Scientist: The target is excisionase from Legionella: MTKEQYFSREHPRYIPVPNWDIHYEWPSKSALRNLIFHKKTNGFDKVVVKVGKRVLINEAAFFEWVANQGKGV

The starting binder is a nanobody, numbered sequentially along its chain: QVQLQESGGGLVQPGGSLRLSCAASGFTSSNSFIYWVRQAPEKGLEWVSTIPLRRGSIYYKESVKGRFTVSRDNAKNTLYLQMNSLKPEDAAQYYCATVTFGKSGDPIYYRGQGTQVTVSS

Co-folded model of the target and the binder:
């Protein structure tokens, strides 16, 4: 019986924007930067964290944001 | 084309358990994860949990953490949501869903028809 190994995080992982594609195939880095550019109107301001010059994605907030984008459908 | 089909809903008493299934097919390399959402009467969609299709971490909504467990059977292309210690507030239509983005970044959302979970004493 094939067993899938899953890890549940107690605290969210923060992923630098340039490293996103190491973890996920979507969105592309270009698409992600576009989401960040429009963050005040698309709700991505809840997903993005800035630490100095670094722009990080709160992974848990990203997944919640994705689910919320489907509300109107 | 992406197809999702939920099953396993039903009527349970508070404190009971159910296991939902999500039969998933038609994924491409642009699909990275599947998530569970639910909708109760007079409420919007509520995110429940996300599972990556490859490697990554599983996240749960805080109110279900410790009670719900997502798992995957790769051989059957099926995801499961094991729901334990069910509460009246968990009653909802449950959907599994995914999103893909085209090259322009426009999201395309897919979900199944849903399966009803009812919790009553």
């Amino acid at each position: 019986m094939t067993k899938e190994q899953y890890f549940s995080r107690e605290h969210p992982r923060y992923i630098p924007v340039p490293n996103w594609d190491i973890h996920y195939e979507w969105p592309s880095k270009s698409a992600l930067r576009n989401l960040i550019f429009h963050k005040k109107t698309n709700g991505f301001d809840k997903v993005v964290v800035k630490v100095g010059k670094r722009v990080l994605i709160n992974e848990a907030a990203f997944f919640e944001w994705v689910a919320n984008q489907g509300k109107g459908v | 084309q992406v197809q999702l089909q939920e099953s396993g809903g039903g009527l349970v008493q508070p404190g009971g358990s159910l296991r939902l299934s999500c039969a998933a097919s038609g994924f491409t390399s642009s699909n990275s994860f599947i998530y569970w959402v639910r909708q109760a009467p007079e409420k919007g969609l509520e995110w429940v949990s996300t599972i990556p299709l490859r490697r990554g971490s599983i996240y749960y909504k805080e109110s279900v953490k410790g009670r719900f467990t997502v798992s995957r059977d790769n051989a059957k292309n099926t995801l499961y949501l094991q729901m334990n210690s069910l509460k009246p507030e968990d009653a909802a239509q449950y959907y599994c869903a995914t999103v893909t983005f085209g090259k322009s970044g426009d999201p395309i959302y897919y979900r199944g028809q849903g399966t009803q979970v009812t919790v009553s004493s």

Colleague: All structures and binding effects here are computed predictions, not measurements.

Scientist: The first trial is G105D, in CDR3, where the glycine only grazes target A31. Would the binder hold on more firmly?

Colleague: Yes, more firmly, by prediction. D105 hydrogen-bonds to target S28, which probably supplies an anchor that glycine could not. Binder F33, P52 and F101 also gain contacts. This becomes the template, the best design so far, on which the next change is made.

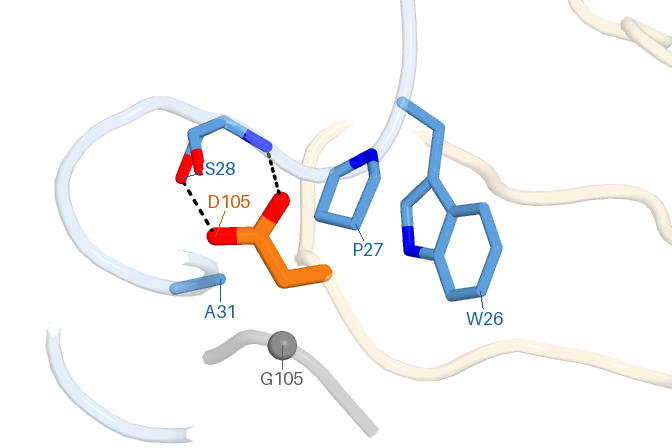
G105D near target W26, S28 and A31, with the old side chain gray, the new one orange and target residues blue. Each close-up shows one of several predicted models, with close polar atoms joined by dashes; the discussion ignores those that don't recur across predictions.

Scientist: I only have budget for improvements. Does D105F, replacing that partner of target S28, qualify?

Colleague: It doesn't; predicted binding goes down. Phenylalanine finds no lasting contact, and binder P107 loses target W26. The site seems to prefer a small hydrogen-bond acceptor, so D105 stays.

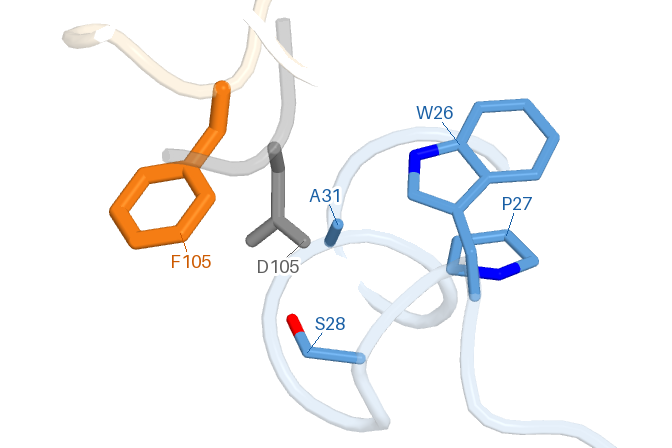
D105F beside target W26, P27, S28 and A31.

Scientist: In CDR1, N31 has no stable contact with the target. Is N31K an improvement or a regression?

Colleague: A predicted improvement. K31 lies against target H23, Y24 and E25, hydrogen-bonds to the backbone of D21, and pairs backbone to backbone with E25. Lysine's length probably lets it span this stretch. The template takes K31.

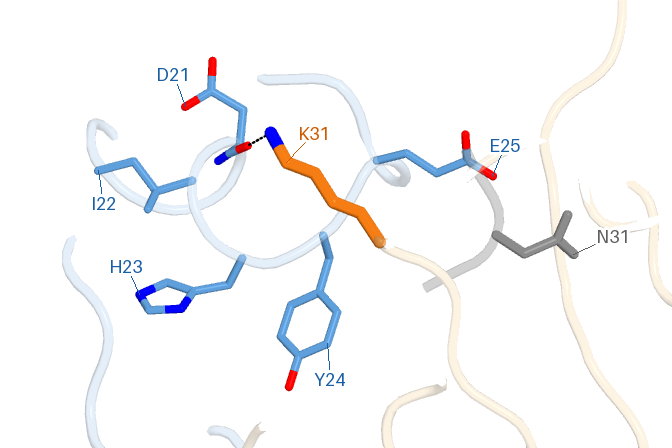
N31K along target D21 to E25, with the old binder laid onto the new pose.

Scientist: Y109 in CDR3 rests on target Q69, G70 and V73. Would Y109F hurt the grip?

Colleague: Yes, it is expected to weaken binding greatly. The ring keeps target Q69 and G70 and trades V73 for V66, while binder F33 loses target F62 and CDR2 loses contacts with target Y6. The hydroxyl may help seat the binder, but the contacts don't explain so large a drop. Y109 stays.

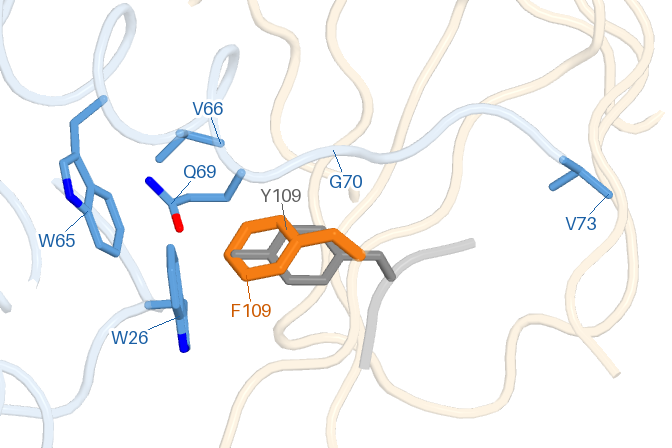
Y109F with target V66, Q69, G70 and V73.

Scientist: Nearby, binder P107 sits against target W26. Does binding survive P107F intact?

Colleague: No, it weakens in the model. F107 keeps target W26 and adds W65, so the contacts alone don't account for it. Proline's rigidity may help shape CDR3, and the template keeps it.

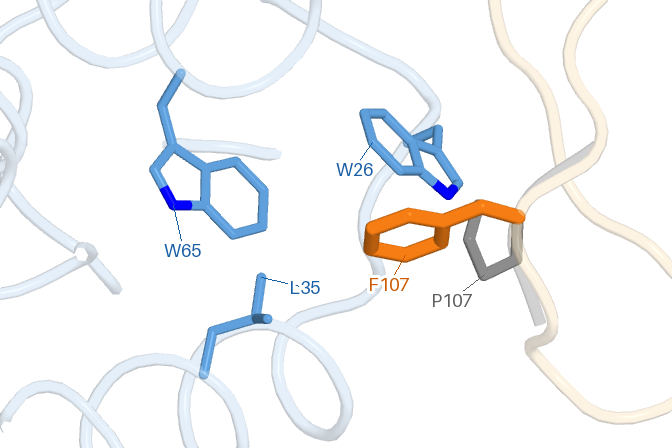
P107F among target W26, L35 and W65.

Scientist: Y59 in CDR2 touches target R9, P12, E59, A60 and F63, and hydrogen-bonds to E59 and the R13 backbone. Up, down or flat for Y59M?

Colleague: Predicted binding goes far down. Methionine still meets target E59, A60 and F63, but both hydrogen bonds vanish and the binder shifts. This site likely needs tyrosine's ring and hydroxyl together. Y59 stays.

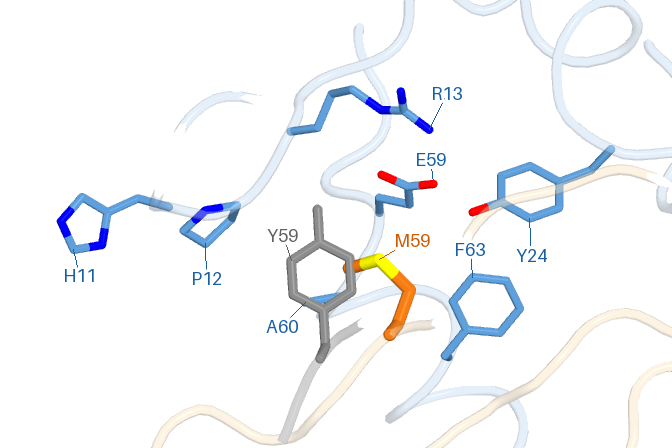
Y59M with target P12, R13, E59, A60 and F63.

Scientist: The next trial combines R55S, S57R, F101K and D106G. In CDR2, R55 touches target Q5, and S57 hydrogen-bonds to target R9 and E59. In CDR3, F101 lies on target E25 and W26, while D106 has no regular partner. Would the combination hold more firmly?

Colleague: Yes, the prediction is a firmer hold. R57 forms a salt bridge with target E59 and leans on R13, despite the nearby positive charges of target R9 and R13. K101 keeps the phenylalanine's partners, while S55 and G106 only brush the target. Binder R54 gains a hydrogen bond to the target I22 backbone, and P52 and L53 let go of target Y6. Positive charge near the target's glutamates may help, but no single change can be credited. All four enter the template.

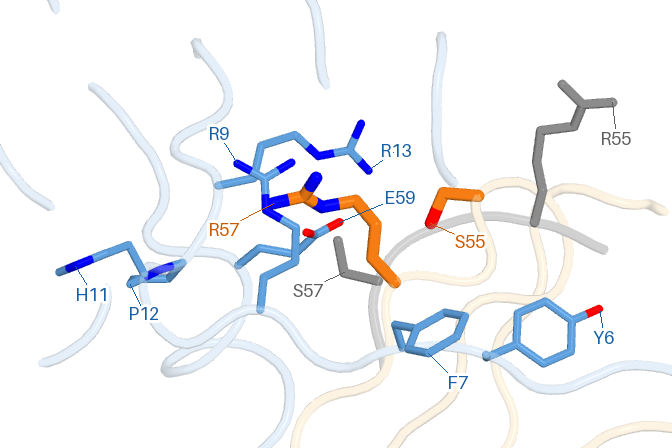
S57R and R55S near target Y6, R9, R13 and E59.

Scientist: F33 in CDR1 nestles among target Y24, F62, F63 and V66. Does F33D qualify for my budget?

Colleague: It doesn't; computed binding falls sharply. Aspartate keeps target Y24 and hydrogen-bonds to the E25 backbone, but leaves F62, F63 and V66. The binder shifts, and its K31 loses contacts. A charge is probably costly in this hydrophobic patch, so F33 stays.

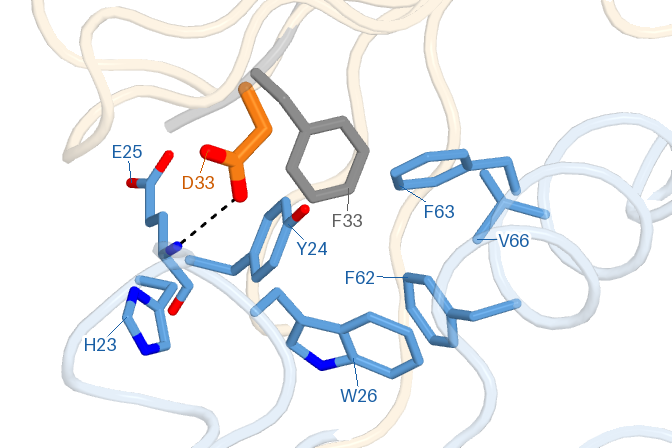
F33D with target Y24, E25, F62, F63 and V66.

Scientist: Now take F33W, R54L, Y59V and K101Y together. F33 occupies that patch, R54 bonds to target I22, Y59 to target R13 and E59, and K101 touches target E25 and W26. Improvement or regression?

Colleague: A large predicted regression. W33 gains target W26 but loses V66, L54 disengages, V59 hardly reaches the target, and Y101 keeps only target W26. Losing binder Y59 is a plausible cause, given Y59M, though this trial can't separate the changes. None is kept.

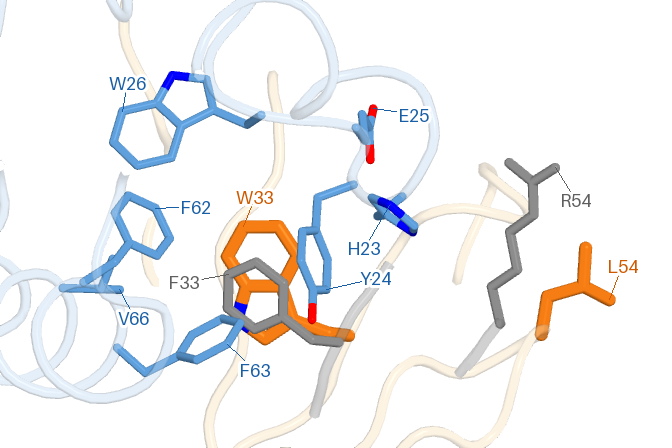
F33W and R54L near target H23, Y24, W26, F62 and F63.

Scientist: S29 in CDR1 just skims target E25. Would S29A hurt the grip?

Colleague: No, modelled binding holds steady. Alanine makes no lasting contact, which suggests the serine's light touch contributes little. With nothing gained, S29 stays.

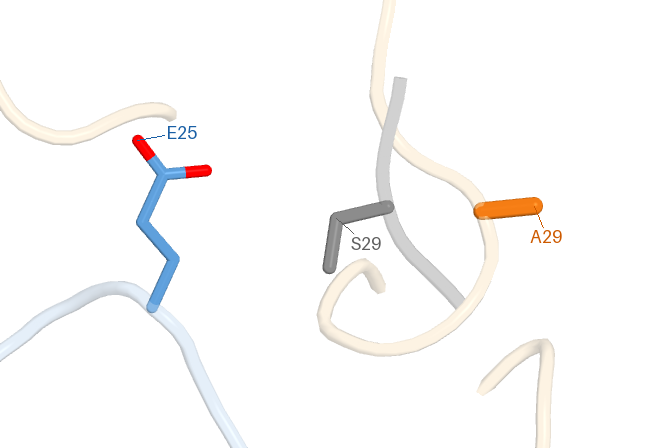
S29A beside target E25.

Scientist: I58 in CDR2 makes only glancing contact with target S8. Does binding survive I58L?

Colleague: Yes, it is predicted to stay intact. Leucine has no consistent partner, so rearranging this side chain's branching seems to matter little. The template keeps I58.

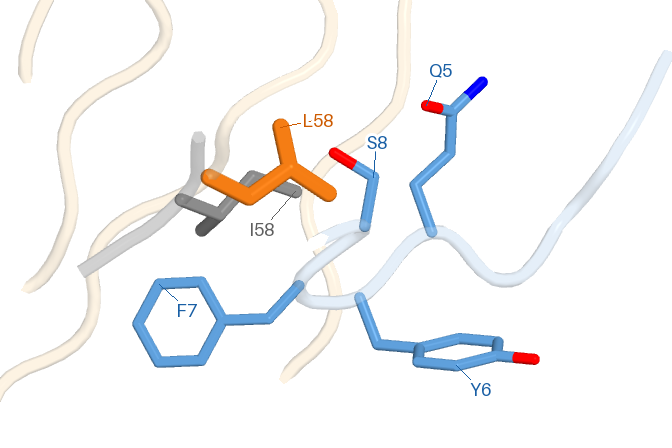
I58L near target Q5, Y6, F7 and S8.

Scientist: Back to binder F33, against target Y24, F62, F63 and V66. Up, down or flat for F33L?

Colleague: Down, in the prediction. Leucine holds target Y24 and F63 but misses F62 and V66, and binder Y35 loses target V66, although binder V99 picks it up. Being hydrophobic is apparently not enough; the larger ring probably fills the patch better. F33 stays.

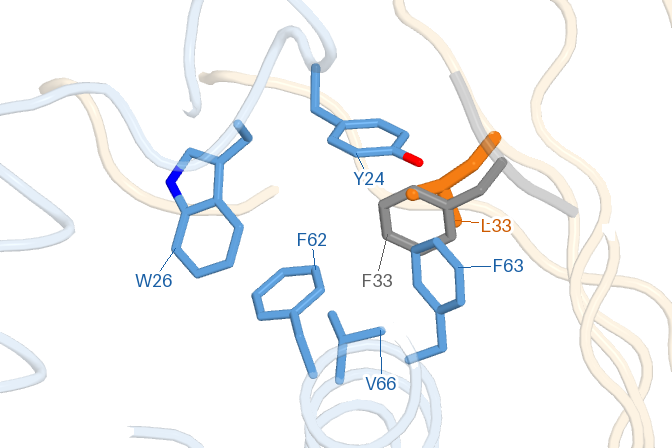
F33L among target Y24, F62, F63 and V66.

Scientist: With F33H in that same patch, would the binder hold more firmly than the template?

Colleague: No, it is expected to hold less firmly. Of phenylalanine's partners, histidine retains only target F63. Its ring is smaller and more polar, which likely suits these greasy neighbours poorly. The template is unchanged.

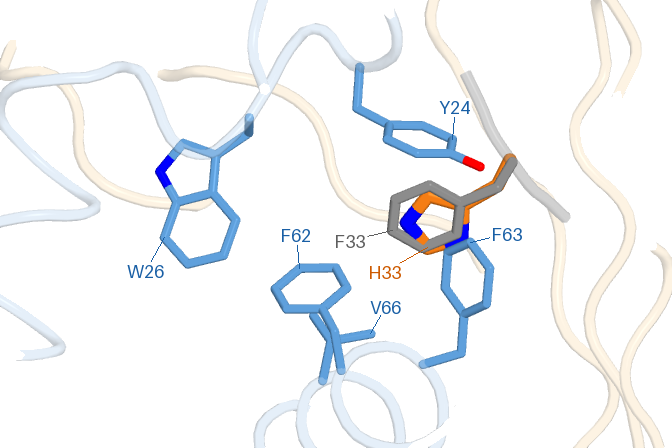
F33H among target Y24, F62, F63 and V66.

Scientist: Consider K31T, I58T, P107M and Y109H together. K31 engages target D21 and H23 to E25, I58 grazes target S8, P107 meets target W26, and Y109 covers target Q69, G70 and V73. Does this set earn a place in my budget?

Colleague: It doesn't; predicted binding drops steeply and the binder sits differently. T31 only brushes target E25, T58 has no stable contact, and H109 loses target V73, though M107 adds target W65 and Q69. The losses at binder positions 31 and 109 are likely contributors, but neither is isolated here. The set is dropped.

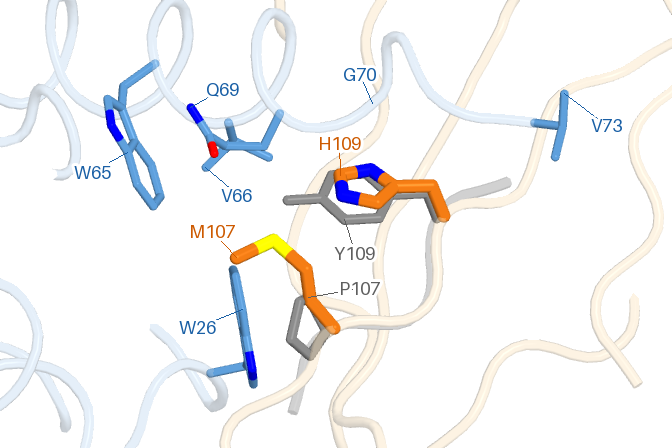
Y109H and P107M with target W26, W65, Q69, G70 and V73.

Scientist: K31S alone replaces the lysine that bonds to the target backbone at D21 and E25. Improvement or regression?

Colleague: A regression in computed binding. Serine still touches target Y24 and E25, but loses H23 and both hydrogen bonds. Like the original asparagine, it is probably too short. K31 stays.

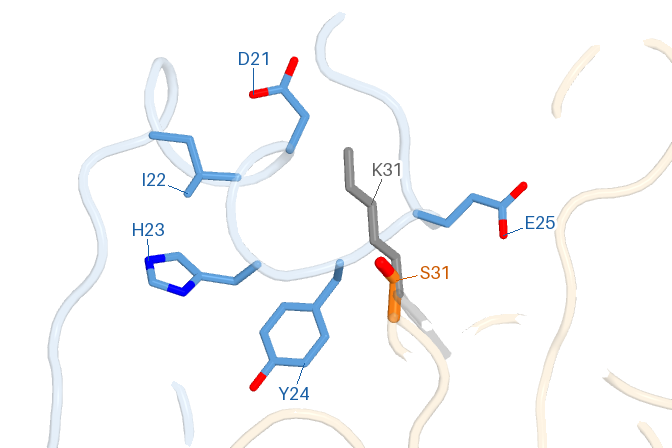
K31S along target D21 to E25.

Scientist: Would I58Q hurt the grip, putting a polar side chain where isoleucine skims target S8?

Colleague: No, binding is expected to hold steady. Glutamine, like leucine, finds no lasting partner, so this position appears tolerant. I58 stays.

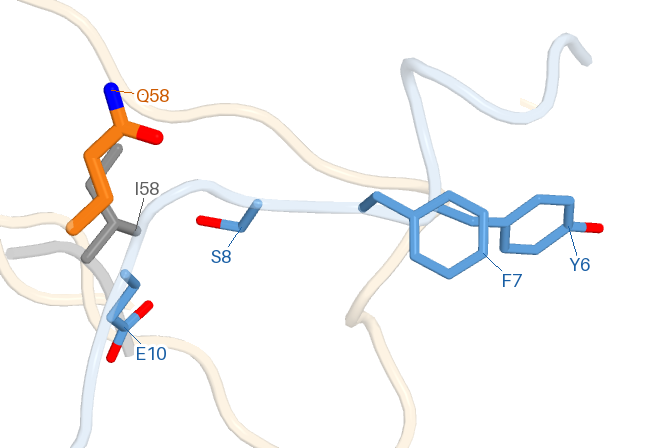
I58Q near target Y6, F7, S8 and E10.

Scientist: Which design comes out best overall?

Colleague: The template carrying N31K, R55S, S57R, F101K, G105D and D106G. It is predicted to bind far better than the start, with a confidently modelled interface: QVQLQESGGGLVQPGGSLRLSCAASGFTSSKSFIYWVRQAPEKGLEWVSTIPLRSGRIYYKESVKGRFTVSRDNAKNTLYLQMNSLKPEDAAQYYCATVTKGKSDGPIYYRGQGTQVTVSS

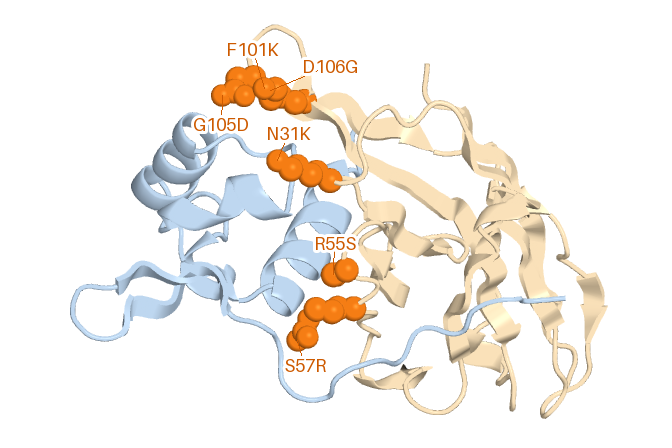
The whole final complex, with the target pale blue, the binder pale orange and side chains that differ from the start as orange spheres.

Scientist: What does this target want from a binder?

Colleague: The predictions favor three aromatic residues on the binder: phenylalanine at 33 against target Y24, F62, F63 and V66, tyrosine at 59 bonding to target R13 and E59, and tyrosine at 109 over target Q69, G70 and V73. Around them, they favor a long lysine at 31 reaching the target backbone, aspartate at 105 for target S28, and proline at 107 against target W26. Arginine at 57, paired with target E59, and lysine at 101 are supported only as part of a combined change.

Binder positions 29 and 58 tolerate the single changes tried, without predicted gain. The predictions argue against smaller or polar residues at 33, short ones at 31, replacing either tyrosine, and putting phenylalanine at 105 or 107, even where it adds contact.